Researcher: The site on this target, a DUF2087 domain-containing protein from Eubacteriales, mixes glutamates and arginines with a few hydrophobic side chains. Burying charges costs them their water, so what can a nanobody offer in return? Both chains are numbered sequentially, without an antibody numbering scheme.

The target sequence is MDDREKLQRYLTEDGLLKQYPSKKPLRMLALARIAEHFEMGRKYTEKEVNEIIRGSQTFSDHELIRRELFTYGFLGRLRDGSSYWREKKGVE

The starting nanobody is EVQLVESGGGLVQAGGSLRLFCAASGFTVSDYLVAWLRQAPGKRREWVALIAESGSTHYADSVKDRFTISRDNAKNTVSLQMNSLKPEDTAIYFCARRSEKEKTLWGQGTQVTVSS

The predicted pose of the binder on its target:
Amino acid sequence: MDDREKLQRYLTEDGLLKQYPSKKPLRMLALARIAEHFEMGRKYTEKEVNEIIRGSQTFSDHELIRRELFTYGFLGRLRDGSSYWREKKGVE
Amino acid sequence: EVQLVESGGGLVQAGGSLRLFCAASGFTVSDYLVAWLRQAPGKRREWVALIAESGSTHYADSVKDRFTISRDNAKNTVSLQMNSLKPEDTAIYFCARRSEKEKTLWGQGTQVTVSS
């Protein structure tokens, strides 16, 4: 079974992430889907990153998703968190 | 009693412009993140633009610099100005109220058709 088909159980019928998967391959697909909403070449404040994540999912843990996007290389940031940017990982 | 109603859709030639409206009732639109999404035939519903409670705006790459989301607090509406329209923009457009605590509220959708 294709992991993209398995991911459907974690999405609303309108395509928003409703639950963060426990298995890493599915987490990577979920994070890639959310990362698509960030513009390449644009810098974001942490607040703006949170706004985009809040618009991309229906569950209440945008801080977890922000940490995961950074941890797995979908977003980069300055050490103090004052600026974030989209990495090319989401395009592979 | 809480609802969103989209309007302003229609048929337009490629290169043209259209303005969509999302009227909110039963809640104050500026208290929530409001997004526009669209769904083309056979495609998944995709995010287009959002306006946060603060007034900050964000756009999908595919519509950046062509679409502008704005909010009119006096009329309790969110609108989407769509310029330089392409056939690929053909879709049903939905507005949505996002909340981390409440279920997403959707409007009924408004059809936008861009002819070549």
């Amino acid at each position: 079974m294709d992991d993209r088909e398995k991911l459907q159980r974690y999405l609303t019928e309108d395509g928003l992430l409703k639950q963060y998967p426990s298995k890493k391959p599915l987490r990577m697909l979920a994070l890639a889907r959310i990362a698509e909403h960030f513009e390449m070449g644009r810098k974001y404040t942490e607040k703006e990153v949170n706004e985009i994540i809040r618009g991309s999912q229906t569950f209440s843990d945008h801080e977890l998703i922000r940490r995961e996007l950074f941890t797995y290389g979908f977003l980069g940031r300055l050490r103090d968190g004052s600026s974030y940017w989209r990495e090319k990982k989401g395009v592979e | 009693e809480v609802q969103l109603v989209e309007s302003g859709g229609g048929l337009v030639q490629a290169g043209g412009s259209l303005r969509l409206f999302c009227a909110a009732s039963g809640f104050t639109v500026s208290d929530y993140l409001v997004a526009w999404l669209r769904q083309a035939p056979g495609k998944r519903r995709e995010w287009v633009a959002l306006i946060a409670e603060s007034g900050s705006t964000h756009y999908a790459d595919s519509v950046k610099d062509r679409f502008t989301i704005s909010r009119d607090n006096a009329k309790n509406t969110v609108s989407l100005q769509m310029n330089s329209l392409k056939p690929e923009d053909t879709a049903i457009y939905f507005c949505a109220r996002r909340s981390e605590k409440e279920k997403t509220l959707w409007g009924q959708g408004t059809q936008v058709t861009v002819s070549s």

Modeller: Hydrogen bonds, salt bridges and close packing can all repay that cost. The structures and binding effects here are computed rather than measured, and may be mistaken.

Researcher: What do the binder mutations L33K, S54M and S56A do?

Modeller: They are predicted to diminish binding sharply, leaving no reliable pose. In the starting binder, Leu33 in CDR1 rests against target Glu51 and Arg54, while Ser54 in CDR2 hydrogen-bonds to Glu51 and Ser56 grazes it. Removing both hydroxyls and putting a positive charge near an arginine could each hurt. The start remains the working design.

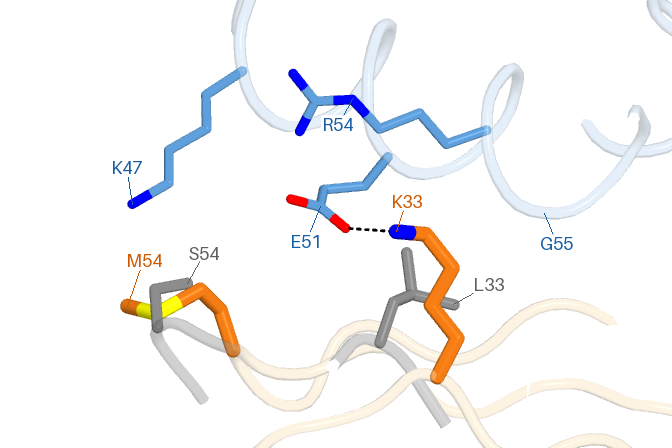
L33K and S54M near target Glu51 and Arg54, with old side chains gray, new ones orange and target residues blue. Dashes in these pictures mark polar contacts in a single prediction; a bond that most other predictions lack is treated as absent in the text.

Researcher: How about V34I, H58F and R98M?

Modeller: The modelled interface improves, and this becomes the working design. In CDR2, Phe58 gives up histidine's hydrogen bond to target Glu51 but packs across Arg42, Tyr44, Glu48, Glu51 and Ile52, whose carbon-rich portions plausibly suit a nonpolar ring. In CDR3, Met98 keeps arginine's contact with target Leu16 and packs against Gly55 instead of bonding to its backbone. Binder position 34 has no stable contact either way. The credit can't be divided.

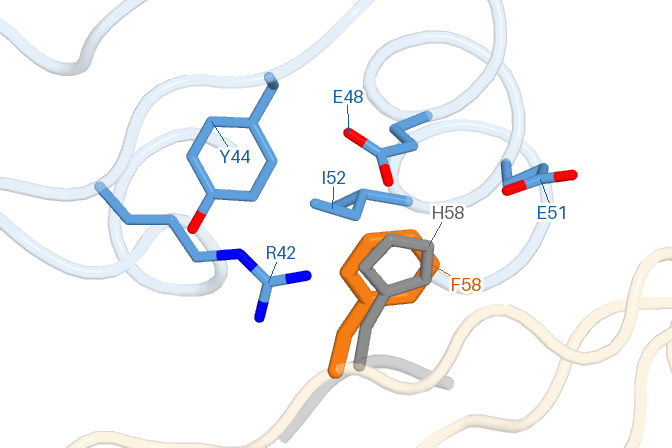
H58F among target Arg42, Tyr44, Glu48, Glu51 and Ile52.

Researcher: And S56N with Y59N, both in CDR2?

Modeller: That candidate is predicted to bind more tightly, so both mutations carry forward. Binder Ser56 only brushed target Glu48 and Glu51, whereas the longer Asn56 hydrogen-bonds to Glu51. An amide donor suits a carboxylate, which may explain the gain. Binder position 59 stays at the fringe, near target His37.

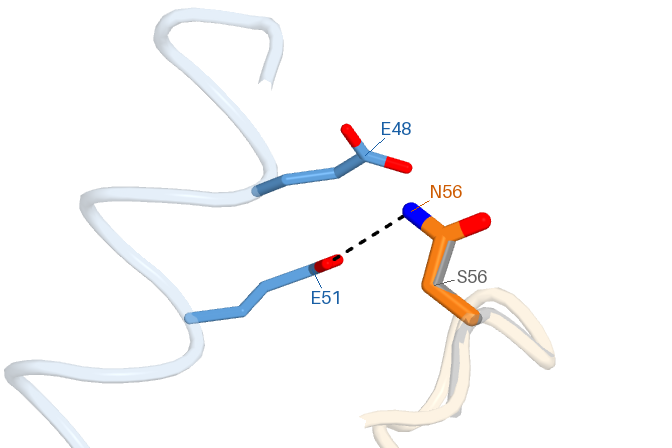
S56N beside target Glu48 and Glu51.

Researcher: What happens with L50Y and N59V?

Modeller: The modelled interface deteriorates badly, and neither is kept. Leu50 in CDR2 lay against target Gly55; tyrosine adds hydrogen bonds to target His37 and the Ile52 backbone. Yet binder Trp47 loses its bond to the Gly55 backbone, Leu33 leaves target Arg54, and Val59 has no lasting contact. The bulky ring may gain its contacts by displacing its neighbours.

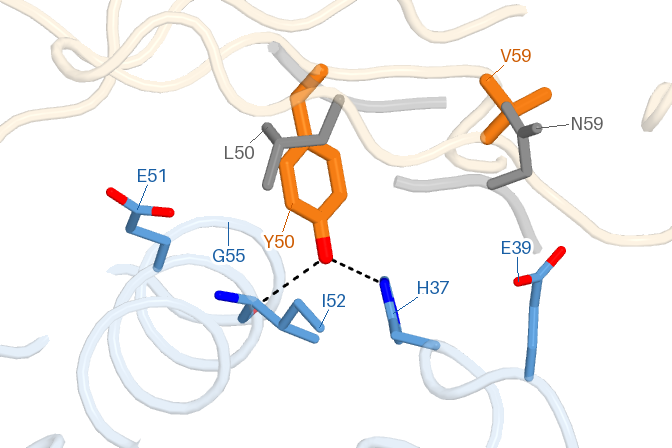
L50Y and N59V with target His37, Glu39, Ile52 and Gly55.

Researcher: Suppose we take I34V, F58Y and E100S.

Modeller: Predicted binding is essentially unchanged, so the working design stays. Binder Tyr58 keeps phenylalanine's packing and adds a hydrogen bond to target Glu51. In CDR3, Ser100 retains only the contact with target Ser60, losing glutamate's packing on Arg54 and Phe59 and its bonds to Gln57 and His62. Val34 stays off the interface. Gains and losses may cancel, or both may be minor.

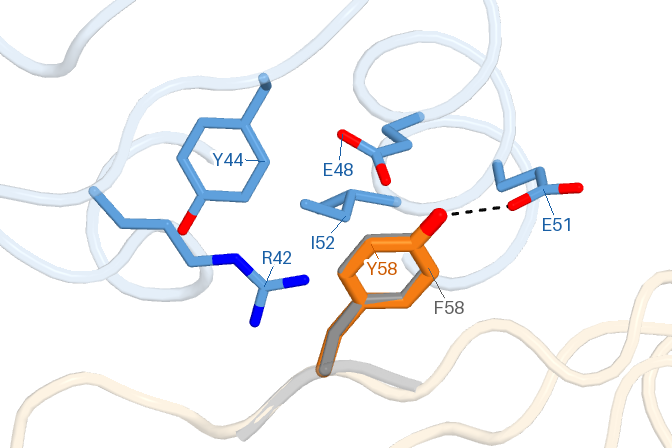
F58Y against target Arg42, Tyr44, Glu48, Glu51 and Ile52.

Researcher: What about L33R, T57W and E100Y?

Modeller: This candidate is predicted to bind far more weakly and is dropped. Without a trustworthy pose, I can only infer why. Arginine replaces a leucine touching target Arg54, inviting repulsion. Large rings replace binder Thr57, whose backbone bonds to target Arg42, and Glu100, with its polar contacts.

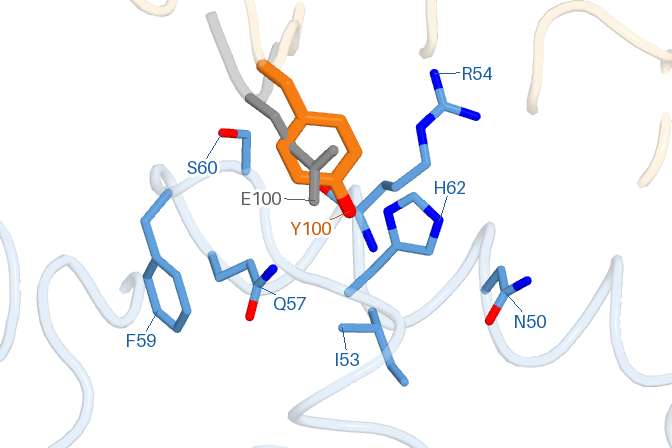
E100Y near target Arg54, Gln57, Ser60 and His62, with the variant laid onto the earlier design's pose.

Researcher: And L33R alongside E53Y and S54G?

Modeller: Predicted binding diminishes greatly, with no dependable pose, so we keep the working design. Glu53 in CDR2 formed a salt bridge with target Arg54, and binder Ser54 bonded to target Glu51. Both partners go, while a positive charge arrives near Arg54, probably a poor match for this charged helix.

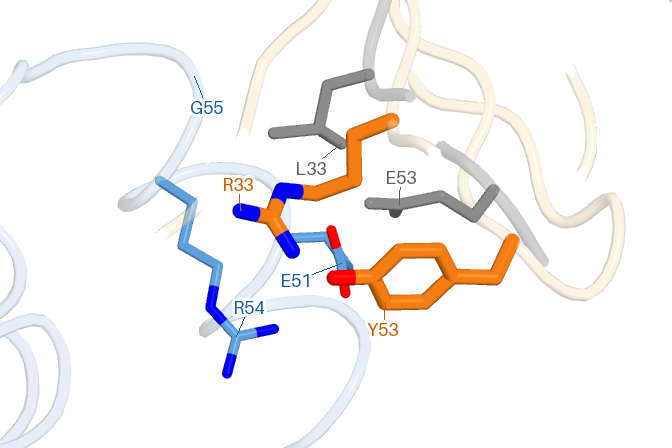
L33R and E53Y near target Glu51, Arg54 and Gly55.

Researcher: How do L50M and E53F fare?

Modeller: The modelled interface deteriorates severely, and the pair is set aside. The pose is too uncertain to read. Methionine replaces the leucine against target Gly55 with something similar in size, whereas phenylalanine cannot preserve the salt bridge to target Arg54. I suspect the lost charge.

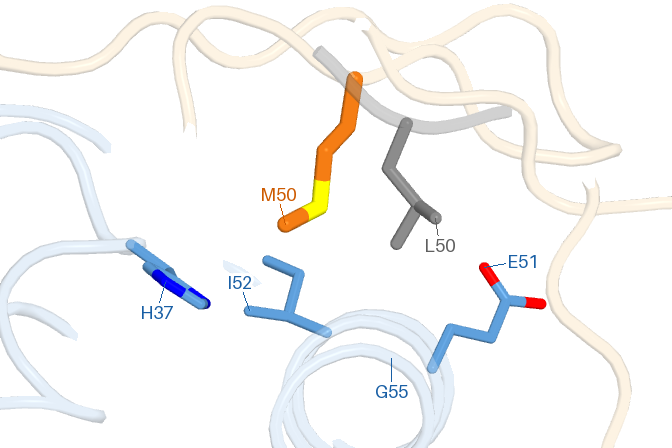
L50M near target His37, Glu51, Ile52 and Gly55.

Researcher: What if L50M comes with N59H?

Modeller: Predicted binding holds about level, and the working design stands. Binder Met50 reaches target Ile52 as well as Gly55, though Trp47 loses its bond to the Gly55 backbone. His59, like asparagine, hardly meets target Glu39. Methionine can evidently fit, which points to E53F as the previous candidate's problem.

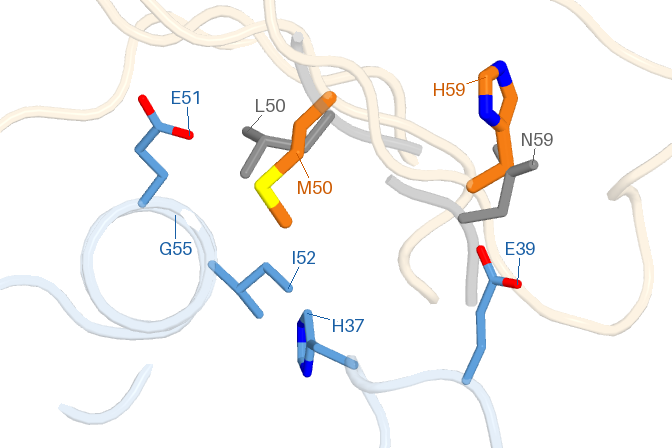
L50M and N59H with target His37, Glu39, Ile52 and Gly55.

Researcher: What do you get for L50I and E53L?

Modeller: Much weaker predicted binding and no credible pose, so neither carries forward. Isoleucine branches near the backbone and may sit differently against target Gly55. Leucine again removes the binder's salt bridge to target Arg54, a loss shared with the other unposed position 53 variants.

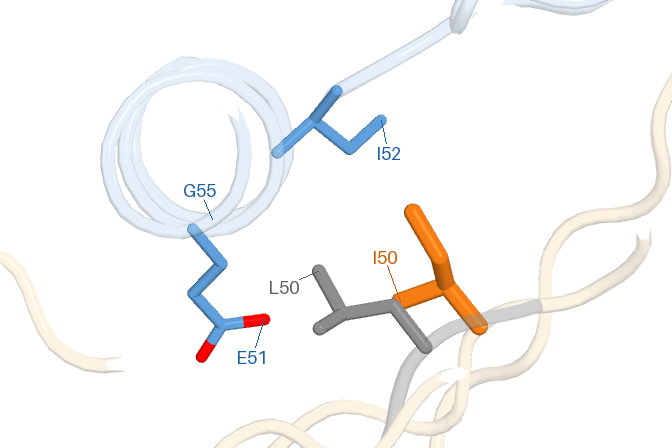
L50I near target Glu51, Ile52 and Gly55.

Researcher: Consider A52F, T57Q and F58M.

Modeller: They are predicted to diminish binding heavily and are discarded; no convincing pose emerges. Little Ala52 in CDR2 sat against target Glu51, where a ring may not fit. Methionine replaces the flat face of binder Phe58 with a flexible chain. Glutamine could in principle keep Thr57's backbone bond to target Arg42, so its role is unclear.

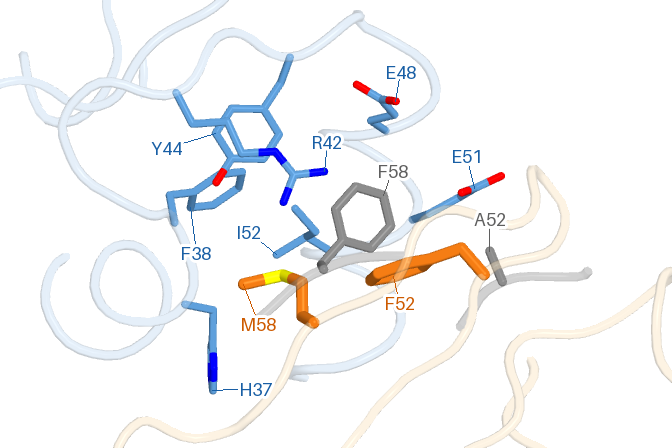
F58M and A52F near target Arg42, Tyr44, Glu48, Glu51 and Ile52.

Researcher: What about E100N and K103Y in CDR3?

Modeller: These are predicted to boost binding, and both join the working design. Binder Lys103 had no settled contact, but Tyr103 packs against target Leu16 and Gly55 and hydrogen-bonds to the Gly55 backbone. Asn100 gives up all of glutamate's contacts. Elsewhere, binder Arg44 gains contacts with target Leu11, Thr12 and Glu13, while Met98 leaves Leu16 and Leu50 eases off Gly55. Tyrosine's ring and polar tip seem the likelier benefit, though it isn't tested alone.

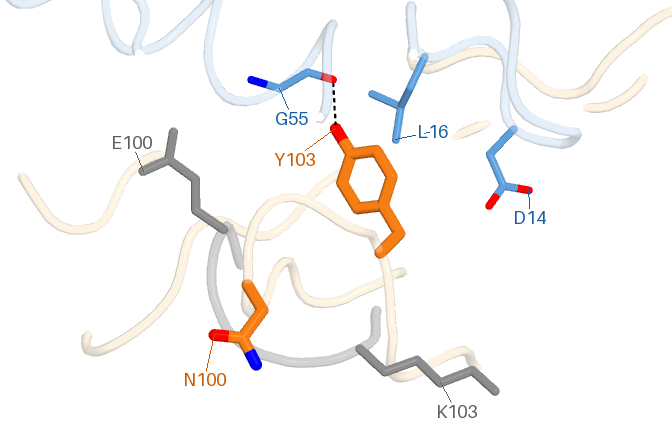
E100N and K103Y with target Asp14, Leu16 and Gly55, the old binder laid onto the new pose.

Researcher: How do L50E, T57P and Y103F compare?

Modeller: The modelled interface deteriorates drastically, with no pose to trust, and none is retained. Glutamate brings a like charge near target Glu51. Proline lacks a backbone NH and may distort the stretch bonding to target Arg42. Phenylalanine lacks the hydroxyl that could bond to target Gly55. Any might be responsible.

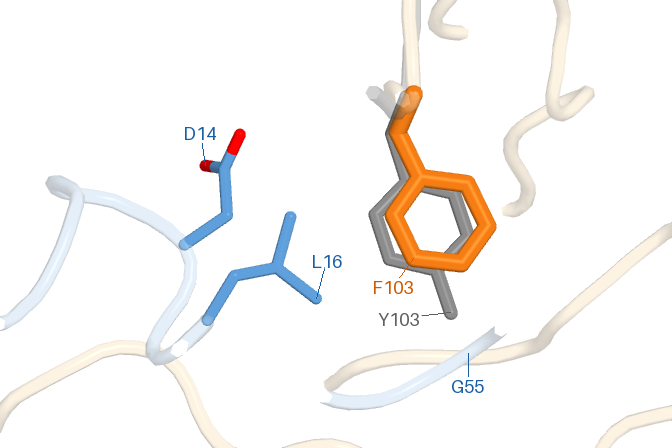
Y103F near target Asp14, Leu16 and Gly55, with the variant laid onto the earlier design's pose.

Researcher: And L33S, A52L and E102M?

Modeller: The candidate is predicted to bind much more weakly, so the working design is unchanged. Its pose is unresolved. Serine offers less surface to target Arg54 than leucine did, and leucine may crowd target Glu51 where alanine fitted. Glu102 in CDR3 touched target Thr58, but that says little about methionine there.

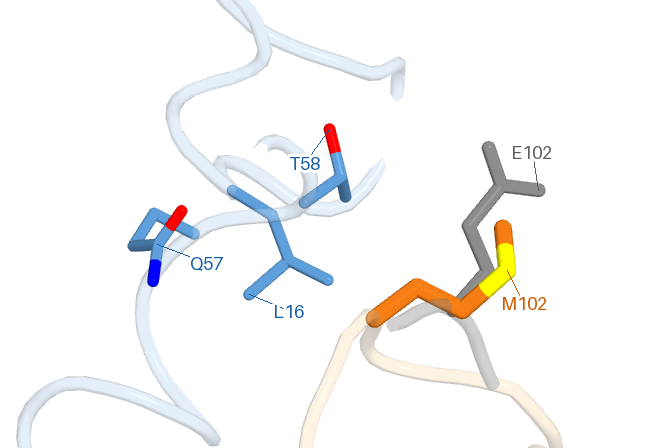
E102M near target Leu16, Gln57 and Thr58.

Researcher: What comes of L50M, N59R and K101A?

Modeller: Predicted binding diminishes, and they are left out. Binder Met50 packs against target Ile52 and Gly55, Arg59 gains a salt bridge to target Glu39, and Ala101 in CDR3 keeps lysine's contact with target Thr58. However, framework Arg44 and Arg45 lose packing on target Glu13, Asp14 and Gly15. That may outweigh the new bridge; the local contacts alone don't explain the decline.

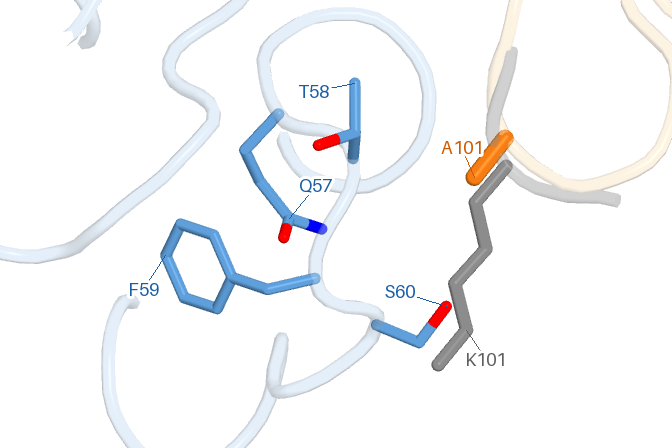
K101A beside target Gln57, Thr58, Phe59 and Ser60.

Researcher: How about S54F with F58L?

Modeller: The modelled interface deteriorates steeply, no clear pose remains, and the pair is dropped. Phenylalanine can't replace binder Ser54's hydrogen bond to target Glu51. Leucine probably covers the patch around target Tyr44 and Ile52 less well than Phe58, so hydrophobicity alone may not suffice.

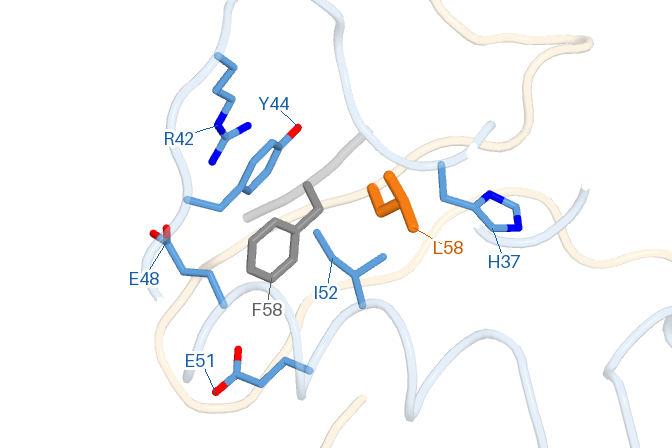
F58L among target Arg42, Tyr44, Glu48, Glu51 and Ile52.

Researcher: And L50W with T57Q?

Modeller: This is predicted to bind far more weakly, without a reliable pose, and isn't adopted. Binder Leu50 only skimmed target Glu51 and Gly55, but tryptophan may overfill the space, as tyrosine possibly did. T57Q, where the backbone bonds to target Arg42, also appeared in an earlier unposed candidate, so it remains a suspect.

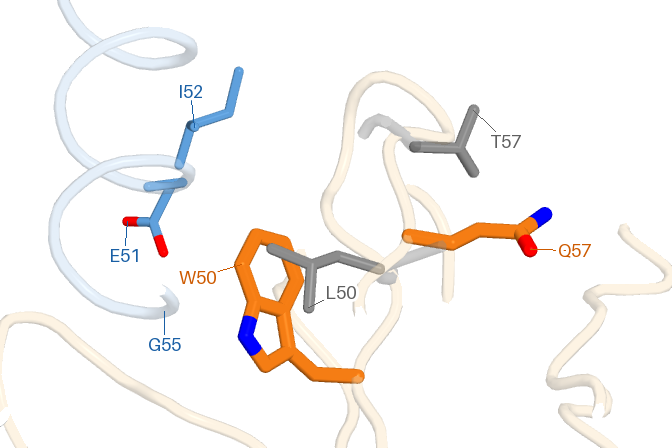
L50W and T57Q near target Glu51, Ile52 and Gly55.

Researcher: Which design comes out best overall?

Modeller: The one carrying V34I, S56N, H58F, Y59N, R98M, E100N and K103Y. It is predicted to bind much more tightly than the start, with a confidently modelled interface.

Its sequence is EVQLVESGGGLVQAGGSLRLFCAASGFTVSDYLIAWLRQAPGKRREWVALIAESGNTFNADSVKDRFTISRDNAKNTVSLQMNSLKPEDTAIYFCARMSNKEYTLWGQGTQVTVSS

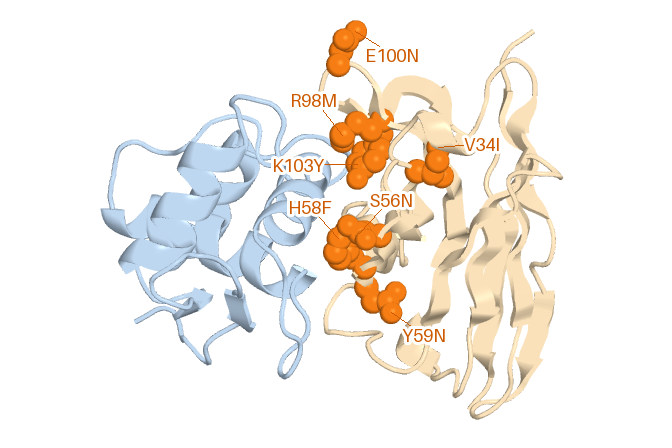
The whole final complex, with the target pale blue, the binder pale orange and side chains that differ from the start as orange spheres.

Researcher: So what does this target want from a binder?

Modeller: The predictions favor a CDR2 fitted to the helix bearing target Glu51 and Arg54. That means hydrogen-bond donors at binder positions 54 and 56 for Glu51, and glutamate at 53 with leucine at 33 for Arg54. They favor small Ala52, Thr57 with its backbone bond to target Arg42, and phenylalanine or tyrosine at 58 over target Tyr44 and Ile52. In CDR3, they favor Met98 against target Arg54 and Gly55, and Tyr103 against Leu16 and Gly55; glutamate at 100 appears dispensable.

The binder's framework carries much of the rest. Arg44, Arg45 and Trp106 meet the target loop around Asp14, Trp47 lies against target His37 and Ile52, and Glu46 and Asp61 form salt bridges with target Arg33 and Arg86.

The predictions argue against positive charge at binder position 33, bulk at 52, and losing the acid at 53, the donor at 54 or the ring at 58. Position 50 seems to suit leucine or methionine, rather than a ring or an acid. Because the mutations come in groups, these preferences remain inferences.